The target is a DUF2267 domain-containing protein from Halobacteria.

Target sequence: MERESILDGIQRRATFDSRWEAERAVLATLRTLGEYVSEKQVDKLATRLPPQFGDALTERSGRSPRSYSVDGFVVRVAQREGHDVSTTEALVHVRATLATLADLDLQVELAEVRKQLPEEFETLFGTQGLRAE

Starting antibody Fv, numbered sequentially along each chain: VH: EVQLVQSGAEVKKPGSSVKVSCKASGYTFRISVIHWVRQAPGQGLEWIGYIIPYFGFTKYAQKFQGRVTLTSDKSTSTAYMELSSLRSEDTAVYYCARLDFRLDAIAVWGQGTTVTVSS VL: DIQMTQSPSSLSASVGDRVTITCRASEHIYDKLSWYQQKPGKVPKLLIYNADNLYEGVPSRFSGSGSGTDFTLTISSLQPEDVATYYCQHGLVFSYTFGQGTRLEIK

Co-folded model of the target and the binder:
């Protein structure tokens, strides 16, 4: 799939001042997600992504996250986005990223990822209430 | 700039329910997080939960799980808190408050709604 | 749920004194702590967000510090209008908890 399709999808679902901010949000989400998911599922998902995004997803594969809470996940995404992105903004960015990937024919791969996450992470995979709706 | 205006005081009997409204003035529904907080007479602030009206997402404090329902109506910019199975301990001032998403902090408070539960 | 414990529960000080109120979280909350002031009969007012950022319009005598689990609100020179109850609040997107409050009075 195309890098631009992912960025277009994210920007339809969340507000960014620039396309560079949308790209940073996607990269931060994928880097963080890769810490929580088995190398096998990371590799499967990464082969379906544009190279830059696949590389981000695999970058932290095999490492332990600092926290297994969904709050810790979102804080880490905000930190990786940088540029004073708040945790509230990062939550929207995470949801928009995951919803976009699901709509771009990655629902099966994301379902396998969801099974590996603690139950409280289900809140990240809802599409209800995103901007485009 | 944003103001939150809540519905008026309520007197309720034990076992009943109350629904408090919170109308936002100002036209912003993109990332609006509305918190509900209560304060019993002479007591501190107690977080109840929040709703993100645009996304339809809610989160409740464990103490209130199962008794509280947060809803919203985007067309009227109004959030609602319904608390059921009322007890005398639920007598409090109930505030709605809006999170400023760039600050990750509650910055705007409604005026409060007094709910009195008595037989 | 994360527990927030404030100290002291109440405090009396003289005008001009330096006042310090502490807040401890039961878990690591990064810098995601806010401070609020509530005067009698009024709604709470934001003072400090993200541990050490002064909210717009708040007098510069107020400051915050800390990270992780231990946080401090400081009033560098107490004024008569600072009589209020002060609350800390941990503020992650998924979970919010207030401290029990610190009542501040003038001697």

Every structure and effect on binding described here is a computed estimate, plausible perhaps, but not measured.

The first design combines light p.Leu92Ser and p.Phe94Tyr in CDR-L3. Leu92 rests against target Asp71, while Phe94 lies among target Val70, Asp71, Val74, Leu91 and Thr123. With these swaps in place, predicted binding is weaker than for the parent sequence, which is kept. No reliable pose emerges, but added hydroxyl groups may suit this largely nonpolar patch poorly.

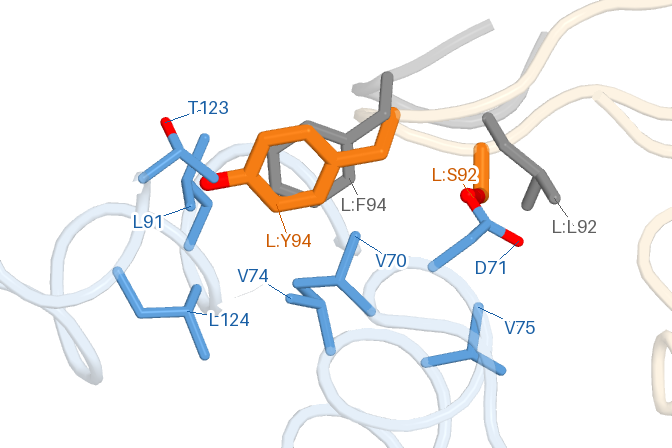
Light p.Leu92Ser and p.Phe94Tyr near target Val70, Asp71 and Leu91, with old side chains gray, new ones orange and target residues blue. These views use one predicted model apiece and draw its polar contacts as dashes; some don't hold up in repeat predictions, and the text doesn't count them.

Heavy p.Arg30Thr and p.Gly56Thr alter CDR-H1 and CDR-H2. Arg30 hydrogen-bonds to target Thr15 and sits near the like charge of target Arg131; Gly56 grazes target Gln128. The prediction is reduced binding, and the parent sequence stays. The pose is uncertain, though any relief of charge repulsion seems outweighed, perhaps by the loss of arginine's reach or glycine's flexibility.

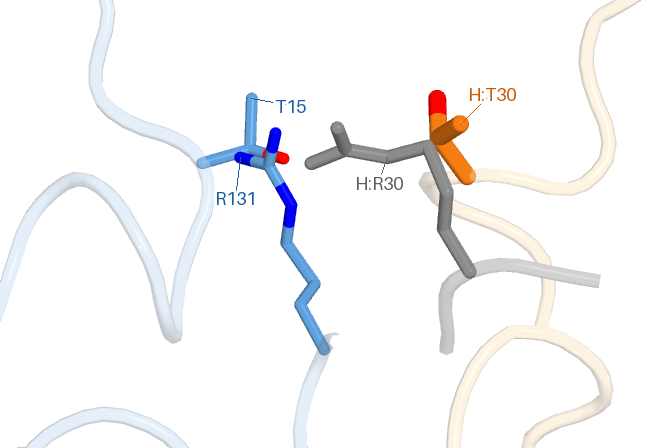
Heavy p.Arg30Thr beside target Thr15 and Arg131.

Heavy p.Thr28Ile and p.Ile31Tyr both fall in CDR-H1, where Thr28 has no lasting contact and Ile31 only brushes target Val92. With this pair, the modelled complex seems far more tightly bound, and both swaps enter the parent sequence. Tyr31 hydrogen-bonds to the backbone of target Thr15 and lies against target Thr15, Thr88, Glu89 and Val92. Heavy Val33 and Ile52 also meet target Thr88, while heavy Phe101 loses contacts. Because Ile28 stays off the target, tyrosine's broad ring and polar tip are the likelier cause, although neither swap is tested alone.

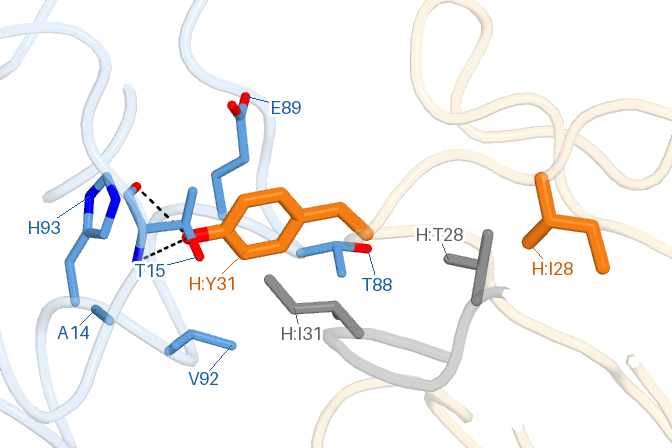
Heavy p.Thr28Ile and p.Ile31Tyr with target Thr15, Thr88, Glu89 and Val92.

Heavy p.Arg30Gln comes with light p.Val93Tyr. The arginine touches target Thr15, and the valine nestles against target Val74, Thr87 and Leu91. With both in place, binding is expected to be weaker than for the parent sequence. Gln30 hydrogen-bonds to target Thr15, and the Tyr93 backbone to target Asp71, but of valine's partners only Leu91 remains. The pose shifts, drawing heavy Tyr31, Val33 and Ile52 off target Thr88, a loss the new bonds apparently cannot repay.

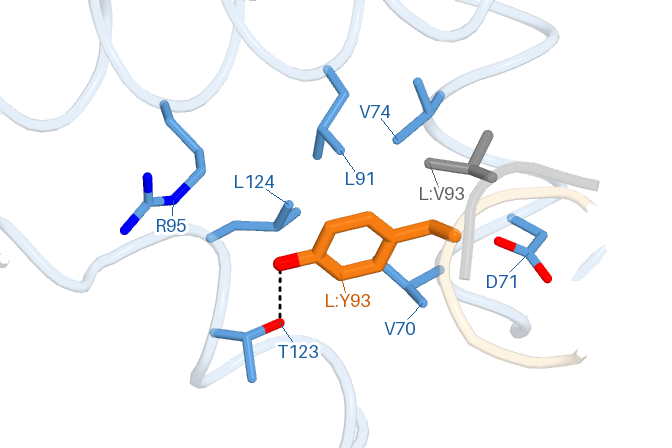
Light p.Val93Tyr among target Asp71, Val74 and Leu91.

Heavy p.Arg30Tyr and light p.Val93Asn replace the same residues, again at target Thr15 and the patch around target Val74 and Leu91. The predicted effect is a large reduction in binding. No dependable pose shows why, but asparagine may be too polar for valine's hydrophobic surroundings.

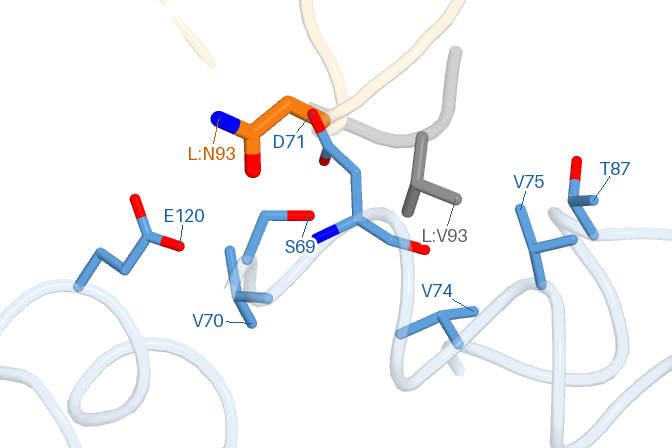
Light p.Val93Asn, laid onto the parent sequence's pose, near target Asp71, Val74 and Thr87.

Heavy p.Phe101Ser removes a CDR-H3 ring that leans on target Ser86, while light p.Val93Phe enlarges the residue beside target Val74, Thr87 and Leu91. The computed complex seems much more loosely bound, and its geometry is unsettled. Phenylalanine is nonpolar like valine, so size may also matter at light position 93, though the heavy swap could share the blame.

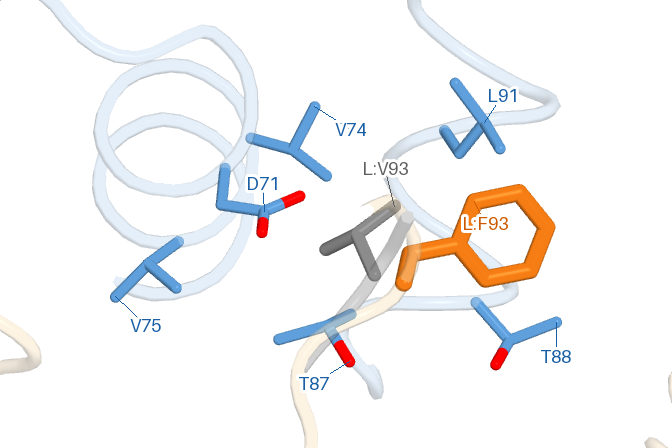
Light p.Val93Phe with target Val74, Thr87 and Leu91.

Heavy p.Asp104Asn neutralizes a CDR-H3 residue that now only skims target Thr87, and light p.Val93Tyr again replaces the valine at target Val74 and Leu91. With these swaps, predicted binding is far weaker than for the parent sequence. There is no trustworthy pose, but the recurring losses suggest that the compact valine is worth keeping.

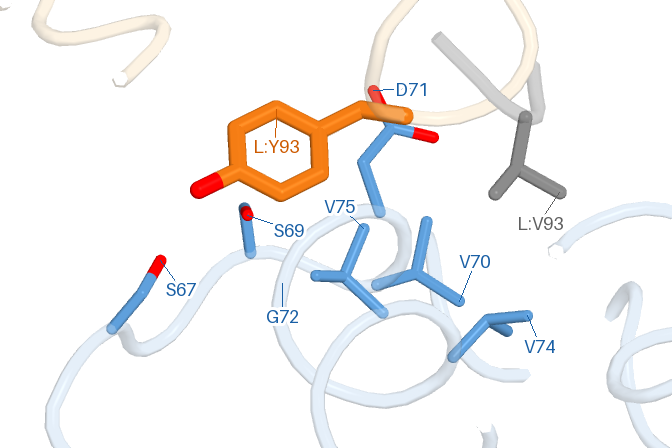
Light p.Val93Tyr, superimposed on the parent sequence's pose, near target Val70, Asp71 and Val74.

Heavy p.Tyr31Ile and p.Pro53Thr remove the tyrosine spanning target Thr15, Thr88, Glu89 and Val92, together with a CDR-H2 proline that makes no stable contact. The prediction is sharply reduced binding, without a clear pose. Heavy Ile28 is still present, which supports Tyr31 as the source of the earlier gain, although losing the proline may also disturb its loop.

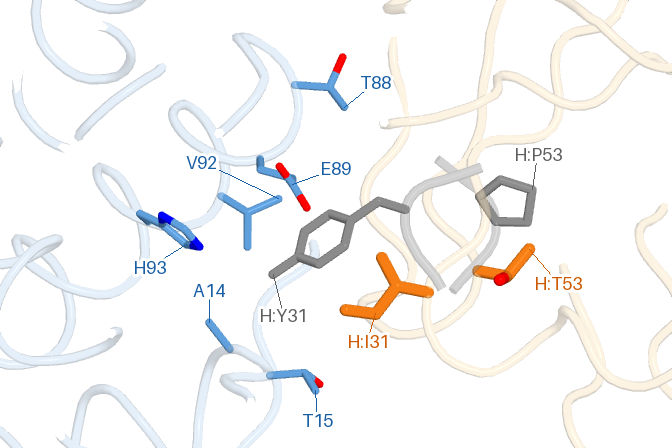
Heavy p.Tyr31Ile and p.Pro53Thr with target Thr15, Glu89 and Val92.

Heavy p.Phe101Lys and p.Arg102Gly change neighbors in CDR-H3. Phe101 touches target Ser86, and Arg102 has no regular partner on the target. With this pair, the modelled complex seems more tightly bound, and both swaps are carried forward. Lys101 forms a salt bridge with target Glu89, while heavy Tyr31 gives up target Thr88. The loop's net charge is unchanged, so the benefit plausibly comes from placing the positive charge within reach of a carboxylate, perhaps helped by glycine's flexibility.

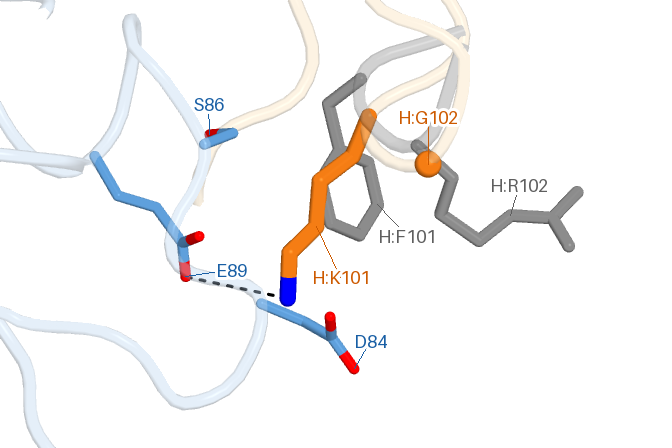
Heavy p.Phe101Lys and p.Arg102Gly near target Asp84, Ser86 and Glu89.

Heavy p.Arg30Lys and p.Tyr54Arg replace residues that both touch target Thr15; Tyr54, in CDR-H2, also lies against target Arg131. With them in place, binding is expected to be much weaker than for the parent sequence. The new contacts are unresolved, but exchanging an aromatic ring for a positive charge could repel target Arg131.

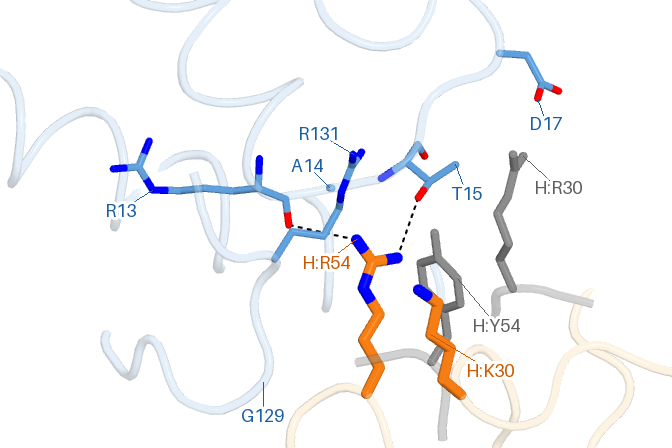
Heavy p.Arg30Lys and p.Tyr54Arg with target Thr15, Asp17 and Arg131.

Heavy p.Phe55Tyr is paired with light p.Phe94Leu. Phe55, in CDR-H2, sits among target Ala14, Val92, Gly129, Leu130 and Arg131, while Phe94 meets target Val70, Asp71, Leu91 and Thr123. The predicted result is reduced binding. Tyr55 gains a hydrogen bond to the target Thr15 backbone but leaves target Ala14. Leu94 keeps the backbone hydrogen bond to target Asp71, yet loses target Leu91 and meets target Glu120. Poorer nonpolar packing at either site probably outweighs the added bond.

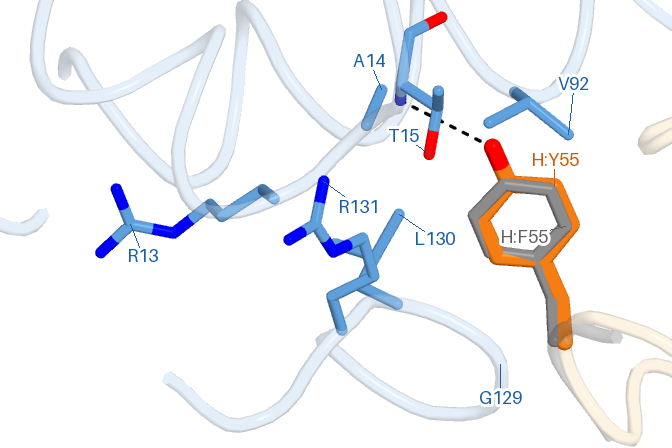
Heavy p.Phe55Tyr among target Ala14, Thr15, Val92 and Leu130.

Heavy p.Tyr54Arg and p.Phe55Tyr together alter the adjacent rings that cover target Thr15, Val92 and the stretch from Gly129 to Arg131. The computed complex seems far more loosely bound. No convincing pose is found, though both swaps add polarity where aromatic packing appears to be preferred.

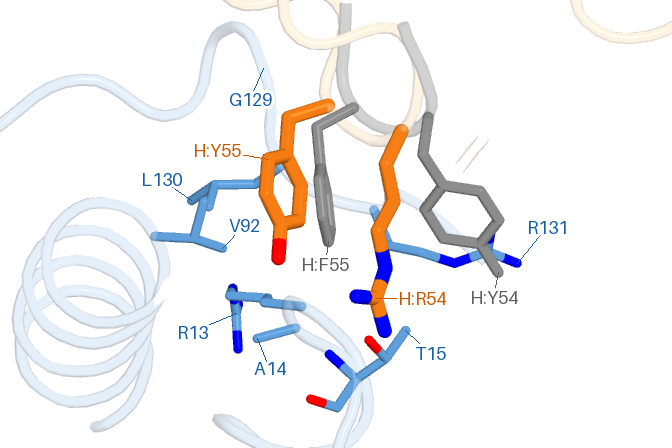
Heavy p.Tyr54Arg and p.Phe55Tyr, laid onto the parent sequence's pose, with target Thr15, Val92 and Arg131.

Heavy p.Leu103Ile and p.Asp104Glu are conservative swaps in CDR-H3. Leu103 has no persistent contact, and Asp104 scarcely reaches target Ser86 and Thr87. With both in place, predicted binding is stronger, and this design becomes the parent sequence. Glu104 settles against both target residues and hydrogen-bonds to the backbone and side chain of Thr87. Its extra methylene probably brings the carboxylate into range, though Ile103, still off the target, might help shape the loop.

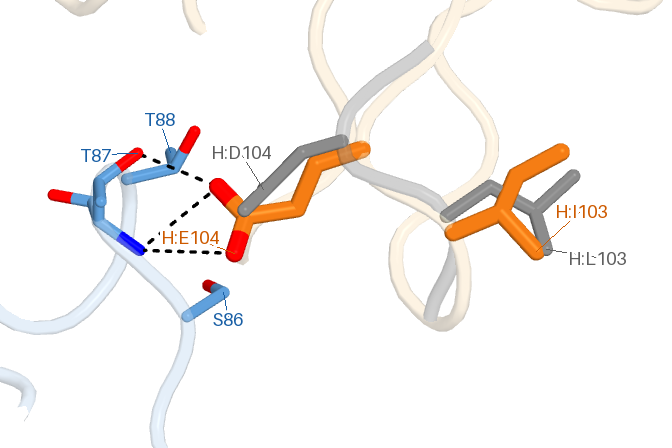
Heavy p.Leu103Ile and p.Asp104Glu beside target Ser86, Thr87 and Thr88.

Heavy p.Lys59Thr changes a CDR-H2 residue with no steady partner, while light p.Val93Lys replaces the valine now against target Asp71, Val74 and Leu91. The prediction is greatly reduced binding. Thr59 stays out of contact, and Lys93 trades the nonpolar patch for a salt bridge with target Glu120. The pose shifts, and heavy Tyr54, Phe55 and Phe57 lose target Arg131, Leu130 and Gly129, respectively. A salt bridge seems a poor bargain when packing is lost across the interface.

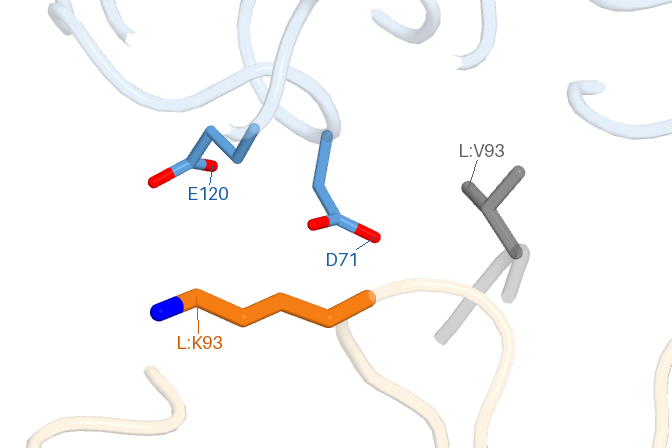
Light p.Val93Lys with target Asp71 and Glu120, the earlier binder laid onto the new pose.

Heavy p.Glu104Asp shortens the side chain bonded to target Thr87, and light p.Phe94Leu removes the ring lying among target Val70, Val74 and Leu91. The modelled complex seems much more loosely bound. Asp104 retains a hydrogen bond to target Thr87 but misses its backbone, and Leu94 loses target Val74 and Leu91. The salt bridge from heavy Lys101 to target Glu89 also disappears. Both smaller residues appear to fall short, although their shares cannot be separated.

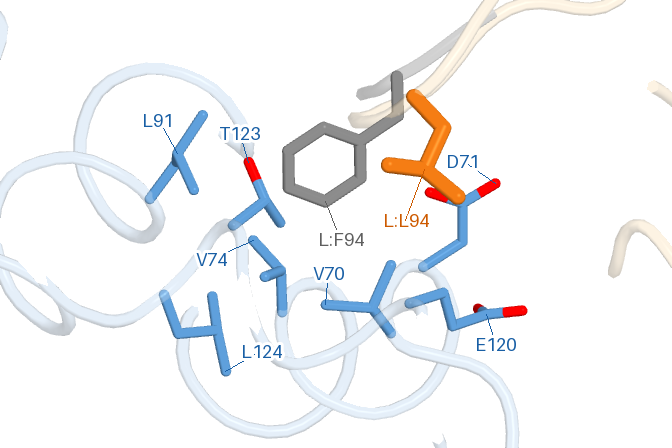
Light p.Phe94Leu among target Val70, Val74, Leu91 and Glu120.

Heavy p.Phe55Tyr and p.Glu104Asp change the ring beside target Ala14, Val92 and Leu130 and the carboxylate at target Ser86 and Thr87. With these swaps, expected binding is far weaker than for the parent sequence. The pose is too uncertain to explain this, but the result fits a preference for an unsubstituted ring and the longer acid.

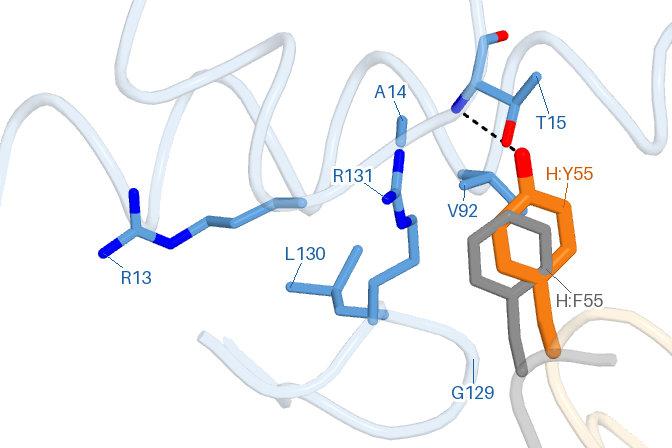
Heavy p.Phe55Tyr near target Ala14, Val92, Leu130 and Arg131.

Heavy p.Tyr54Arg and p.Phe55Tyr return, now in the parent sequence carrying heavy Glu104, where the original rings still cover target Thr15, Val92 and Arg131. The prediction is a large loss of binding. In a shifted pose, Arg54 forms salt bridges with target Asp17, Glu21 and Glu89, and Tyr55 hydrogen-bonds to target His93. Both leave target Arg131, and heavy Tyr31 loses its bond to the target Thr15 backbone. The new polar contacts seem to come at the expense of a better-fitting arrangement.

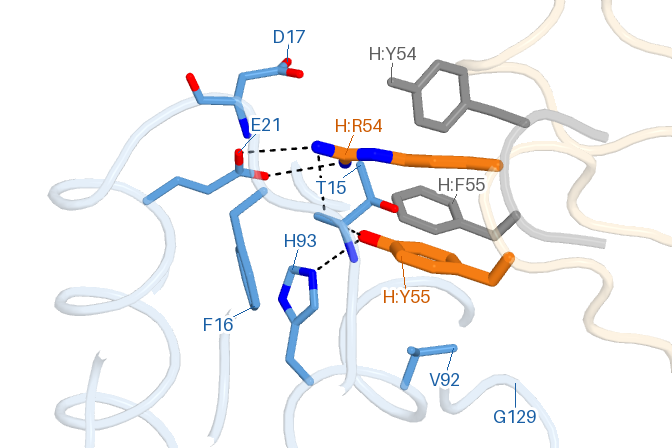
Heavy p.Tyr54Arg and p.Phe55Tyr with target Thr15, Asp17, Glu21 and His93, the earlier binder laid onto the new pose.

The best design overall carries heavy p.Thr28Ile, p.Ile31Tyr, p.Phe101Lys, p.Arg102Gly, p.Leu103Ile and p.Asp104Glu, with the light chain unchanged. It is predicted to bind far better than the starting antibody, and its interface is modelled with confidence.

Its sequence is: VH: EVQLVQSGAEVKKPGSSVKVSCKASGYIFRYSVIHWVRQAPGQGLEWIGYIIPYFGFTKYAQKFQGRVTLTSDKSTSTAYMELSSLRSEDTAVYYCARLDKGIEAIAVWGQGTTVTVSS VL: DIQMTQSPSSLSASVGDRVTITCRASEHIYDKLSWYQQKPGKVPKLLIYNADNLYEGVPSRFSGSGSGTDFTLTISSLQPEDVATYYCQHGLVFSYTFGQGTRLEIK

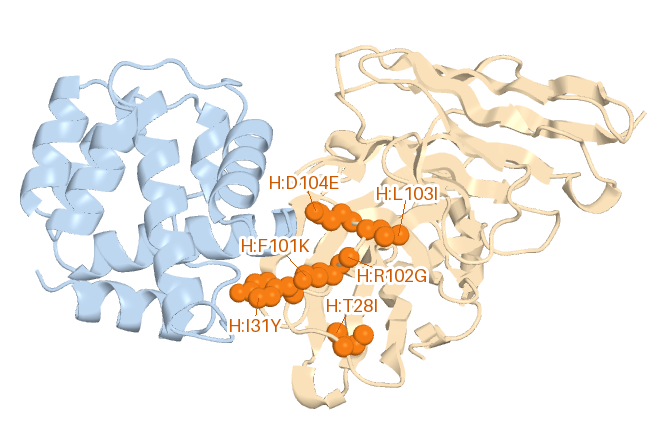
The whole final complex, with the target pale blue, the binder pale orange and side chains that differ from the start as orange spheres.

The predictions favor a binder that combines close nonpolar packing with polar side chains long enough to reach their partners. On the heavy chain, that means tyrosine at 31 to span target Thr15, Glu89 and Val92, tyrosine at 54 against target Arg131, and phenylalanine at 55 between target Ala14, Val92 and Leu130. Heavy Lys101 pairs with target Glu89, heavy Glu104 bonds to target Thr87, and heavy Arg30 ends up in a salt bridge with target Asp17. On the light chain, the favored residues are leucine at 92, compact valine at 93 and phenylalanine at 94, covering the helical surface around target Asp71, Val74 and Leu91.

Since the swaps all come in pairs, these individual preferences remain inferences. The predictions disfavor bulky, polar or charged residues at light 93, a smaller or hydroxylated side chain at light 94, arginine at heavy 54, a hydroxyl at heavy 55 and a shorter acid at heavy 104. They favor new hydrogen bonds and salt bridges where the pose and most of the existing packing are preserved.